Interviewer: The starting design is a 64-residue minibinder against GTP cyclohydrolase 1 from Saccharolobus islandicus.

The target is: MQKTELDDQKLVEEIARRIREILELLGENPEREGLKETPERVAKALLEMTSGLRTPPPQIKVFSLGEDGEVYEKNQIVLIKDVNFSSLCEHHMLPIIGKIHVAYIVSNSGKVAGFSKIIRIVNYYSSRLQIQERLVEQIADAIMNSEIKPKGVMVIGNAIHMCSYVRGVKDKEAKLVSVAYRGLFKTNRALQNHVFRLLDNANKVNLL

The binder is: GLKVDLSGLEGYPYTVYTYEEDDEEYIIIKYKDKDDGFKYTYIVTYDDDDNRYVMVIISNLFDN

How does it sit?

Designer: Every structure and effect here is a prediction, with no binding measurements behind it. The binder's fourth strand pairs with the target's strand at Ile77 and Leu79. Its opening loop follows the target's tail, where binder side chains gather around Val205 and Leu207. Its third strand reaches the target helices carrying Phe115 and His194.

Interviewer: What happens with Leu9 to Tyr, Tyr31 to Trp, Tyr53 to Lys and Ile58 to Ser in the binder?

Designer: A large predicted loss, so all are dropped. Originally, Leu9 and Tyr31 lie against the target's Lys204, and Ile58 against its Tyr72 and Gln76. The variant cannot be placed reliably, so crowding at the tail or lost strand packing is only a guess.

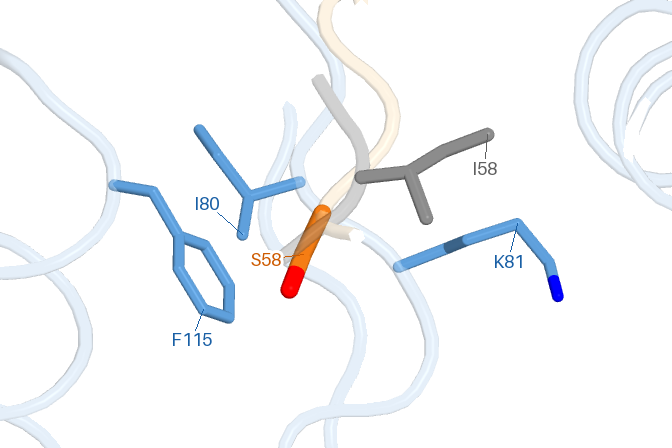
Ile58 to Ser, with the old binder overlaid on the new pose, the old side chain gray, the new orange, and target Ile80, Lys81 and Phe115 blue. Here and below, any dashes link polar atoms that lie close in one sampled model; the description keeps to bonds found in a majority of the models.

Interviewer: And Gly8 to Glu, Tyr19 to Gln and Met55 to Tyr?

Designer: Predicted affinity falls, and the starting design stays. Met55 touches the target's Val205 and Leu207; tyrosine trades Val205 for a hydrogen bond to Asn203. Glu8 and Gln19 find contacts too, but the binder shifts and loses a backbone bond to target Leu208, which may outweigh them.

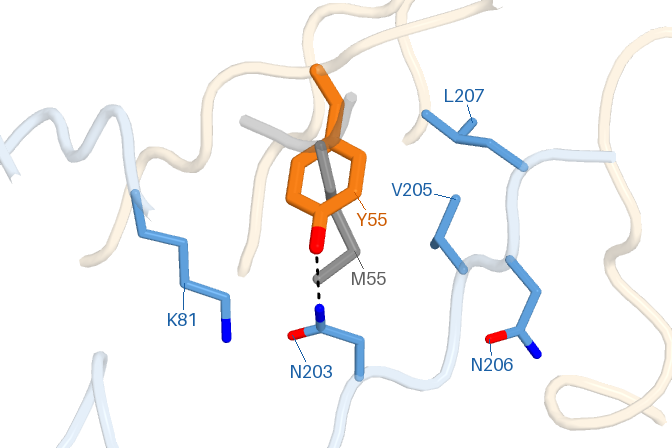
Met55 to Tyr beside target Asn203, Val205 and Leu207.

Interviewer: What about Phe38 to Tyr with Asp50 to Tyr?

Designer: The prediction hardly moves, so neither is kept. Either ring at 38 rests on the target's His194. Tyr50 gives up a hydrogen bond to target Asn84 for one to Asn123 and contact with Ile119, while salt bridges to Lys204 disappear elsewhere.

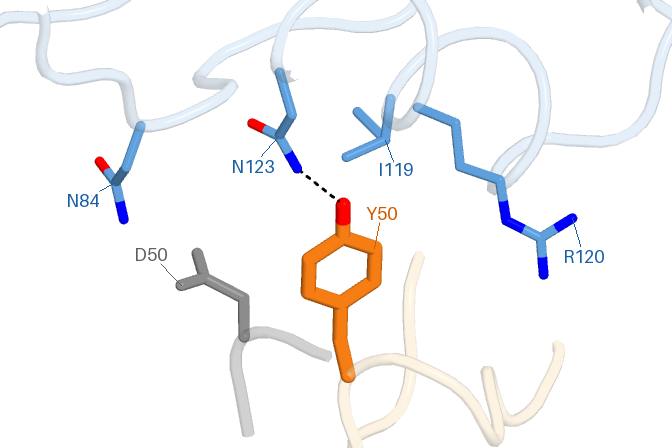
Asp50 to Tyr with target Asn84, Ile119 and Asn123.

Interviewer: Suppose Asp50 to Tyr comes with Ser59 to Thr.

Designer: That pair is expected to hurt and is discarded. Tyr50 again reaches the target's Ile119 and Asn123. Thr59 keeps the strand pairing but loses serine's hydrogen bond to target His194, and binder Arg52 releases target Asp82. Either loss might contribute.

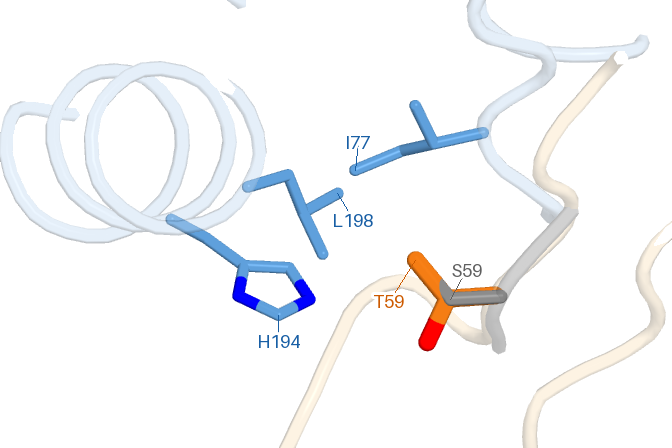
Ser59 to Thr near target Ile77 and His194.

Interviewer: And Asp50 to Tyr with Met55 to Glu?

Designer: A predicted gain, making this the best design so far. Tyr50 lies against the target's Ile119 and Arg120. Glu55 retains contact with target Leu207 and adds a backbone bond and salt bridge to Lys81, despite the nearby negative Asp82. That plausibly extends the strand pairing, though neither substitution is tested alone.

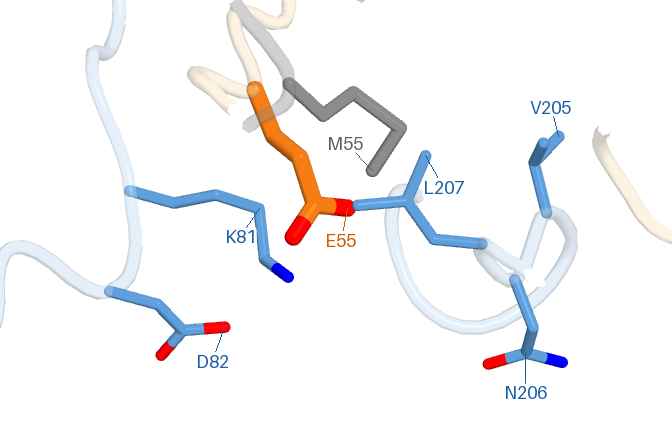
Met55 to Glu beside target Lys81, Asp82 and Leu207.

Interviewer: From there, Leu2 to Ile, Asp49 to Glu and Ile57 to Val?

Designer: The calculation is indifferent, and none carries forward. Ile2 only grazes the target, and either acid at 49 pairs with its Arg120. The smaller Val57 loses some packing but preserves the backbone bond to target Leu79.

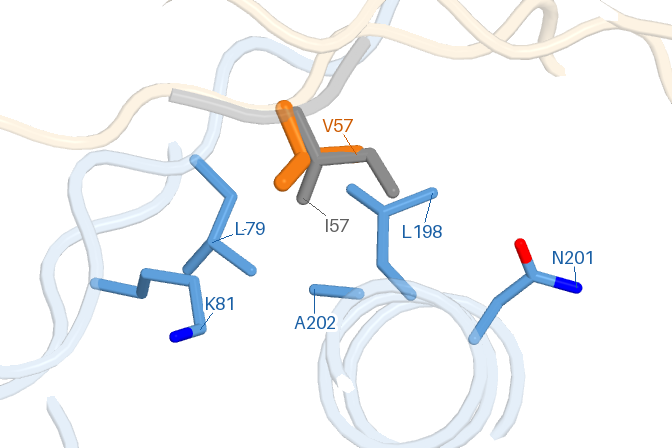
Ile57 to Val among target Leu79, Leu198 and Ala202.

Interviewer: How about Thr18 to Arg, Phe38 to Tyr, Ile57 to Val and Ser59 to Thr?

Designer: This set is disfavored by the calculation and dropped. Position 18 makes no lasting contact either way. On the target, Tyr38 loses touch with Arg197, Val57 covers less surface, and Thr59 lacks the hydrogen bond to His194.

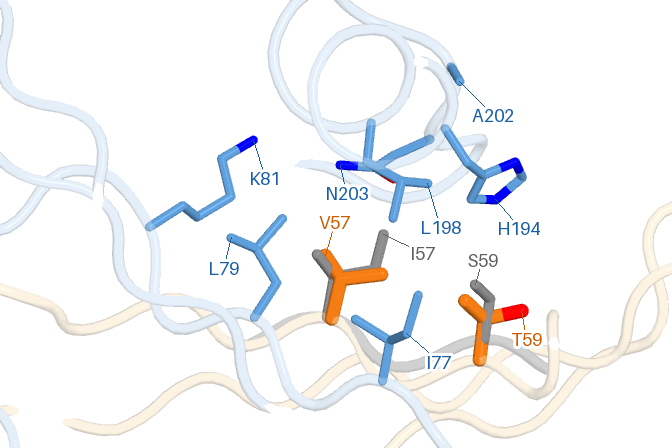
Ile57 to Val and Ser59 to Thr with target Ile77, Leu79, His194 and Leu198.

Interviewer: And Phe38 to Tyr, Ile57 to Val and Ser59 to Thr with Arg52 to Gln?

Designer: Predicted affinity rises, and all four are kept. Arg52 bonds to the target's backbone at Asp82, whereas Gln52 bonds at Asn84 and touches Ile119. Thr59 now nestles against target His194 and Leu198. The previous round shares three substitutions, so the difference lies in gaining Gln52, omitting Arg18, or both.

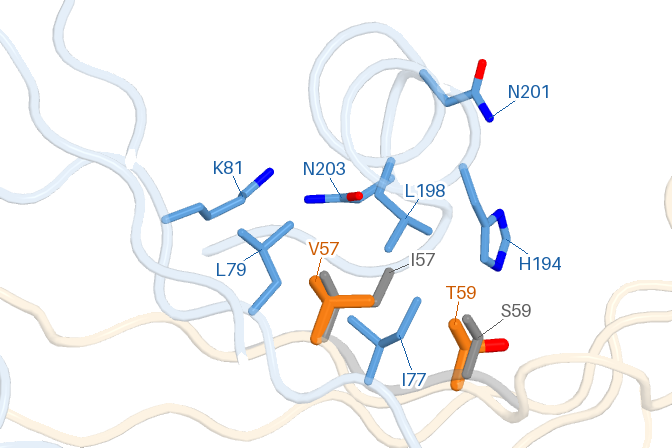
Ile57 to Val and Ser59 to Thr near target Ile77, Leu79, His194 and Leu198.

Interviewer: What of Lys3 to Glu, Tyr17 to Arg and Glu55 to Met?

Designer: No real predicted change, so the best design so far stands. Position 3 holds target Leu208 through its backbone with either charge, and Arg17 adds a salt bridge to target Glu70. Met55 keeps the backbone bond to target Lys81 and touches more of the tail, suggesting glutamate is not essential.

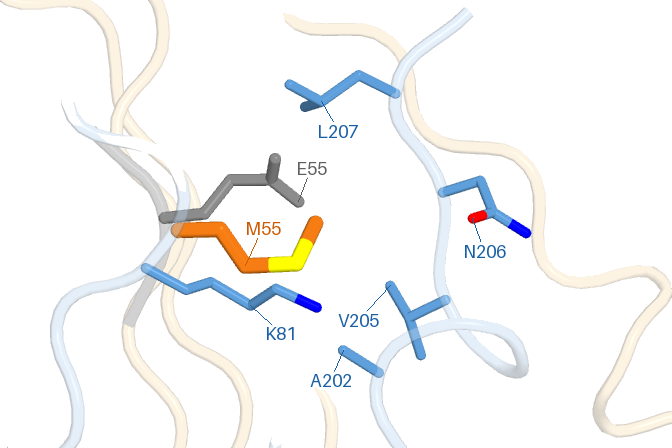
Glu55 to Met beside target Lys81, Val205 and Leu207.

Interviewer: Then Tyr17 to Arg, Glu24 to Lys, Val54 to Ile and Phe62 to Glu?

Designer: Predicted affinity stays about level, and none is adopted. Arg17 pairs with target Asp68, and Ile54 adds contact with target Ser116, but Lys24 loses glutamate's hydrogen bond to that serine. These may cancel. Position 62 has no steady partner.

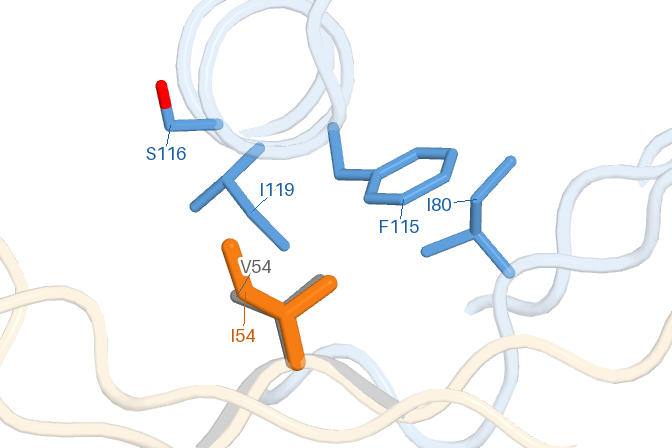
Val54 to Ile with target Phe115, Ser116 and Ile119.

Interviewer: What about Tyr42 to Asn, Asp49 to Glu and Val54 to Ile?

Designer: This design is more likely to bind, by the model, and becomes the best so far. Asn42 still touches the target's Val205 and adds a hydrogen bond to its Asn203. Glu49 keeps target Arg120, and Ile54 keeps Phe115 and Ile119. Both appeared in neutral rounds, which points toward Asn42 without isolating it.

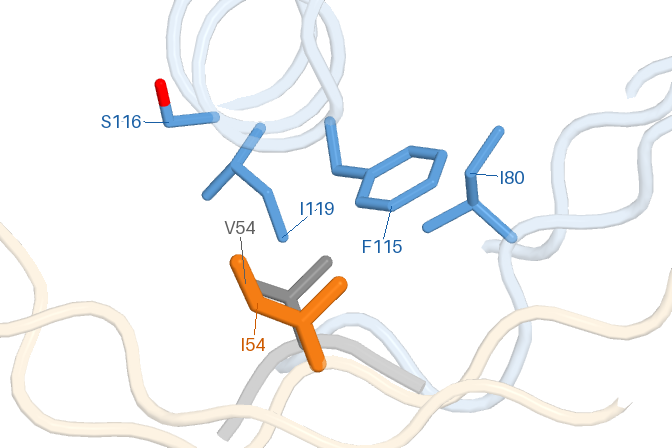
Val54 to Ile against target Phe115 and Ile119.

Interviewer: And Lys3 to Gln, Tyr31 to Phe and Val44 to Ile?

Designer: Roughly a computed tie, so they are left out. Gln3 and Ile44 preserve their contacts with the tail. Phe31, lacking a hydroxyl, loses hydrogen bonds to target Asn203 and Lys204, apparently at little cost.

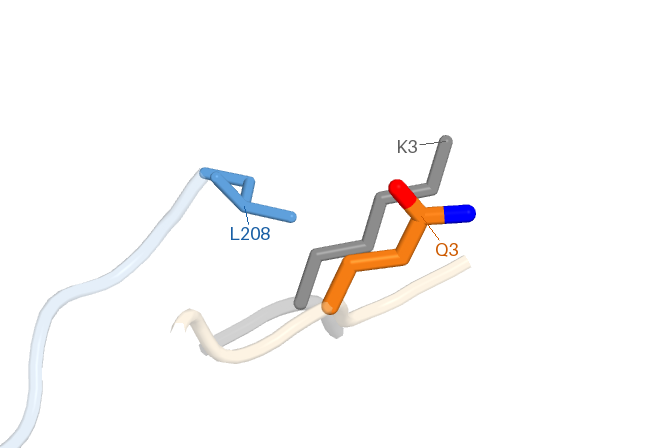
Lys3 to Gln beside target Leu208.

Interviewer: How do Glu21 to Lys, Ile29 to Val and Lys32 to Tyr fare?

Designer: They are expected to help and are carried forward. Their own contacts hardly explain it: Lys21 only brushes target Glu67, Val29 touches target Val205 as isoleucine does, and position 32 has no stable contact. Binder Tyr17 and Tyr19 do gain contacts with the target's acidic loop around Asp68 and Glu70, perhaps because less negative charge faces it.

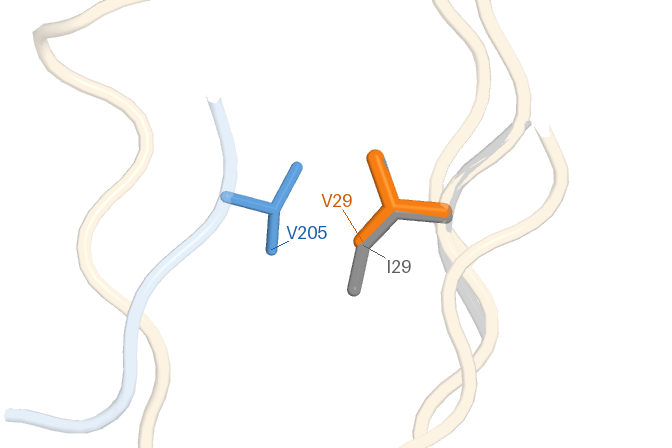
Ile29 to Val next to target Val205.

Interviewer: What about Lys3 to Gln, Tyr17 to Arg, Tyr38 to Phe and Val44 to Ile?

Designer: The model sees little difference, and nothing is kept. Arg17 exchanges a hydrogen bond to target Glu70 for a salt bridge to Asp68, while Gln3 loses the backbone bond to target Leu208. Positions 38 and 44 keep their partners.

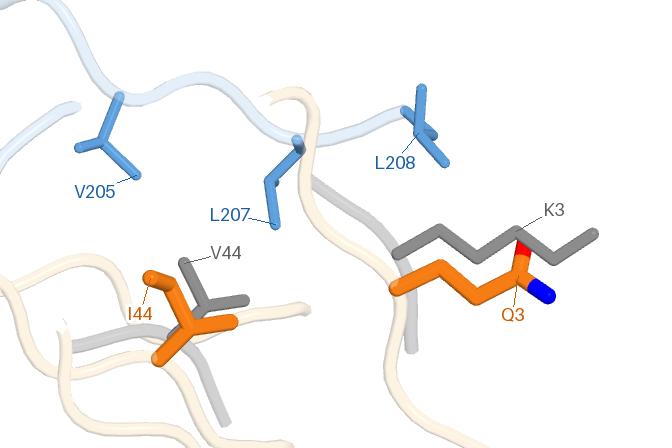
Lys3 to Gln and Val44 to Ile with target Val205, Leu207 and Leu208.

Interviewer: And Tyr38 to Leu, Val44 to Ile and Tyr50 to Asp?

Designer: A predicted loss, so they are set aside. Leu38 scarcely reaches target His194, and Asp50 gives up tyrosine's packing against target Arg120 and Asn123, though it hydrogen-bonds to the latter. Ile44 adds contact with target Val205 and appeared in neutral rounds, so the missing rings are the likelier cause.

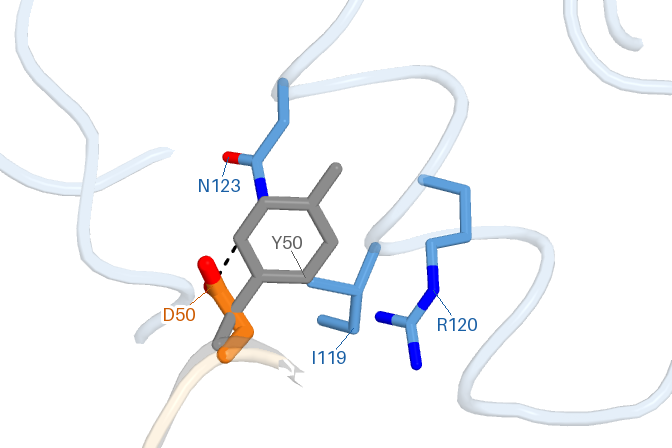
Tyr50 to Asp near target Ile119, Arg120 and Asn123.

Interviewer: Which design is best overall?

Designer: The one from round thirteen, a large predicted gain over the start, with a confidently modelled interface. It combines the substitutions of rounds five, eight, eleven and thirteen.

Its sequence is: GLKVDLSGLEGYPYTVYTYEKDDEEYIIVKYYDKDDGYKYTNIVTYDDEYNQYIEVVITNLFDN

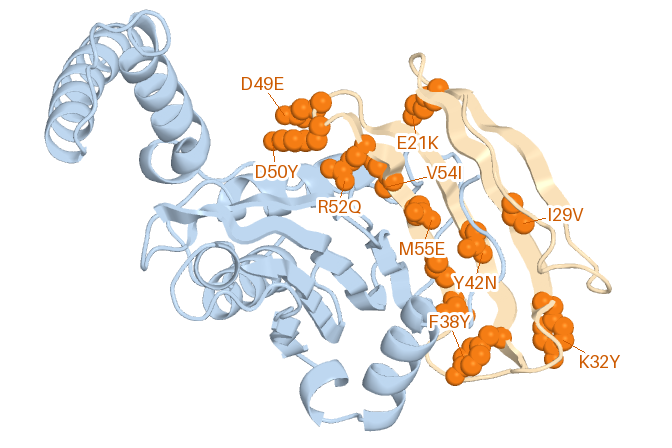
The final complex, with the target pale blue, the binder pale orange and side chains that differ from the start as orange spheres.

Interviewer: So what does this target want from a binder?

Designer: The predictions favor backbone pairing from binder positions 55, 57, 59 and 61 to target Lys81, Leu79, Ile77 and Asn75. Glutamate or methionine fits at 55, and compact branched side chains at 57 and 59. Against the target's helices, they favor an aromatic ring at 38 for His194, an acid at 49 for Arg120, and tyrosine at 50 with a branched hydrophobic residue at 54 around Ile119. Glutamine suits 52, beside target Asn84.

The target's tail suits hydrophobic side chains at binder positions 6, 29 and 44, with asparagine at 42, and its acidic loop suits tyrosines and positive charges. The predictions discourage removing the rings at 38 and 50 together, and combinations that put bulkier rings at 9, 31 or 55 or shrink Ile58 to serine. Since substitutions always come in groups, each single-position preference remains an inference.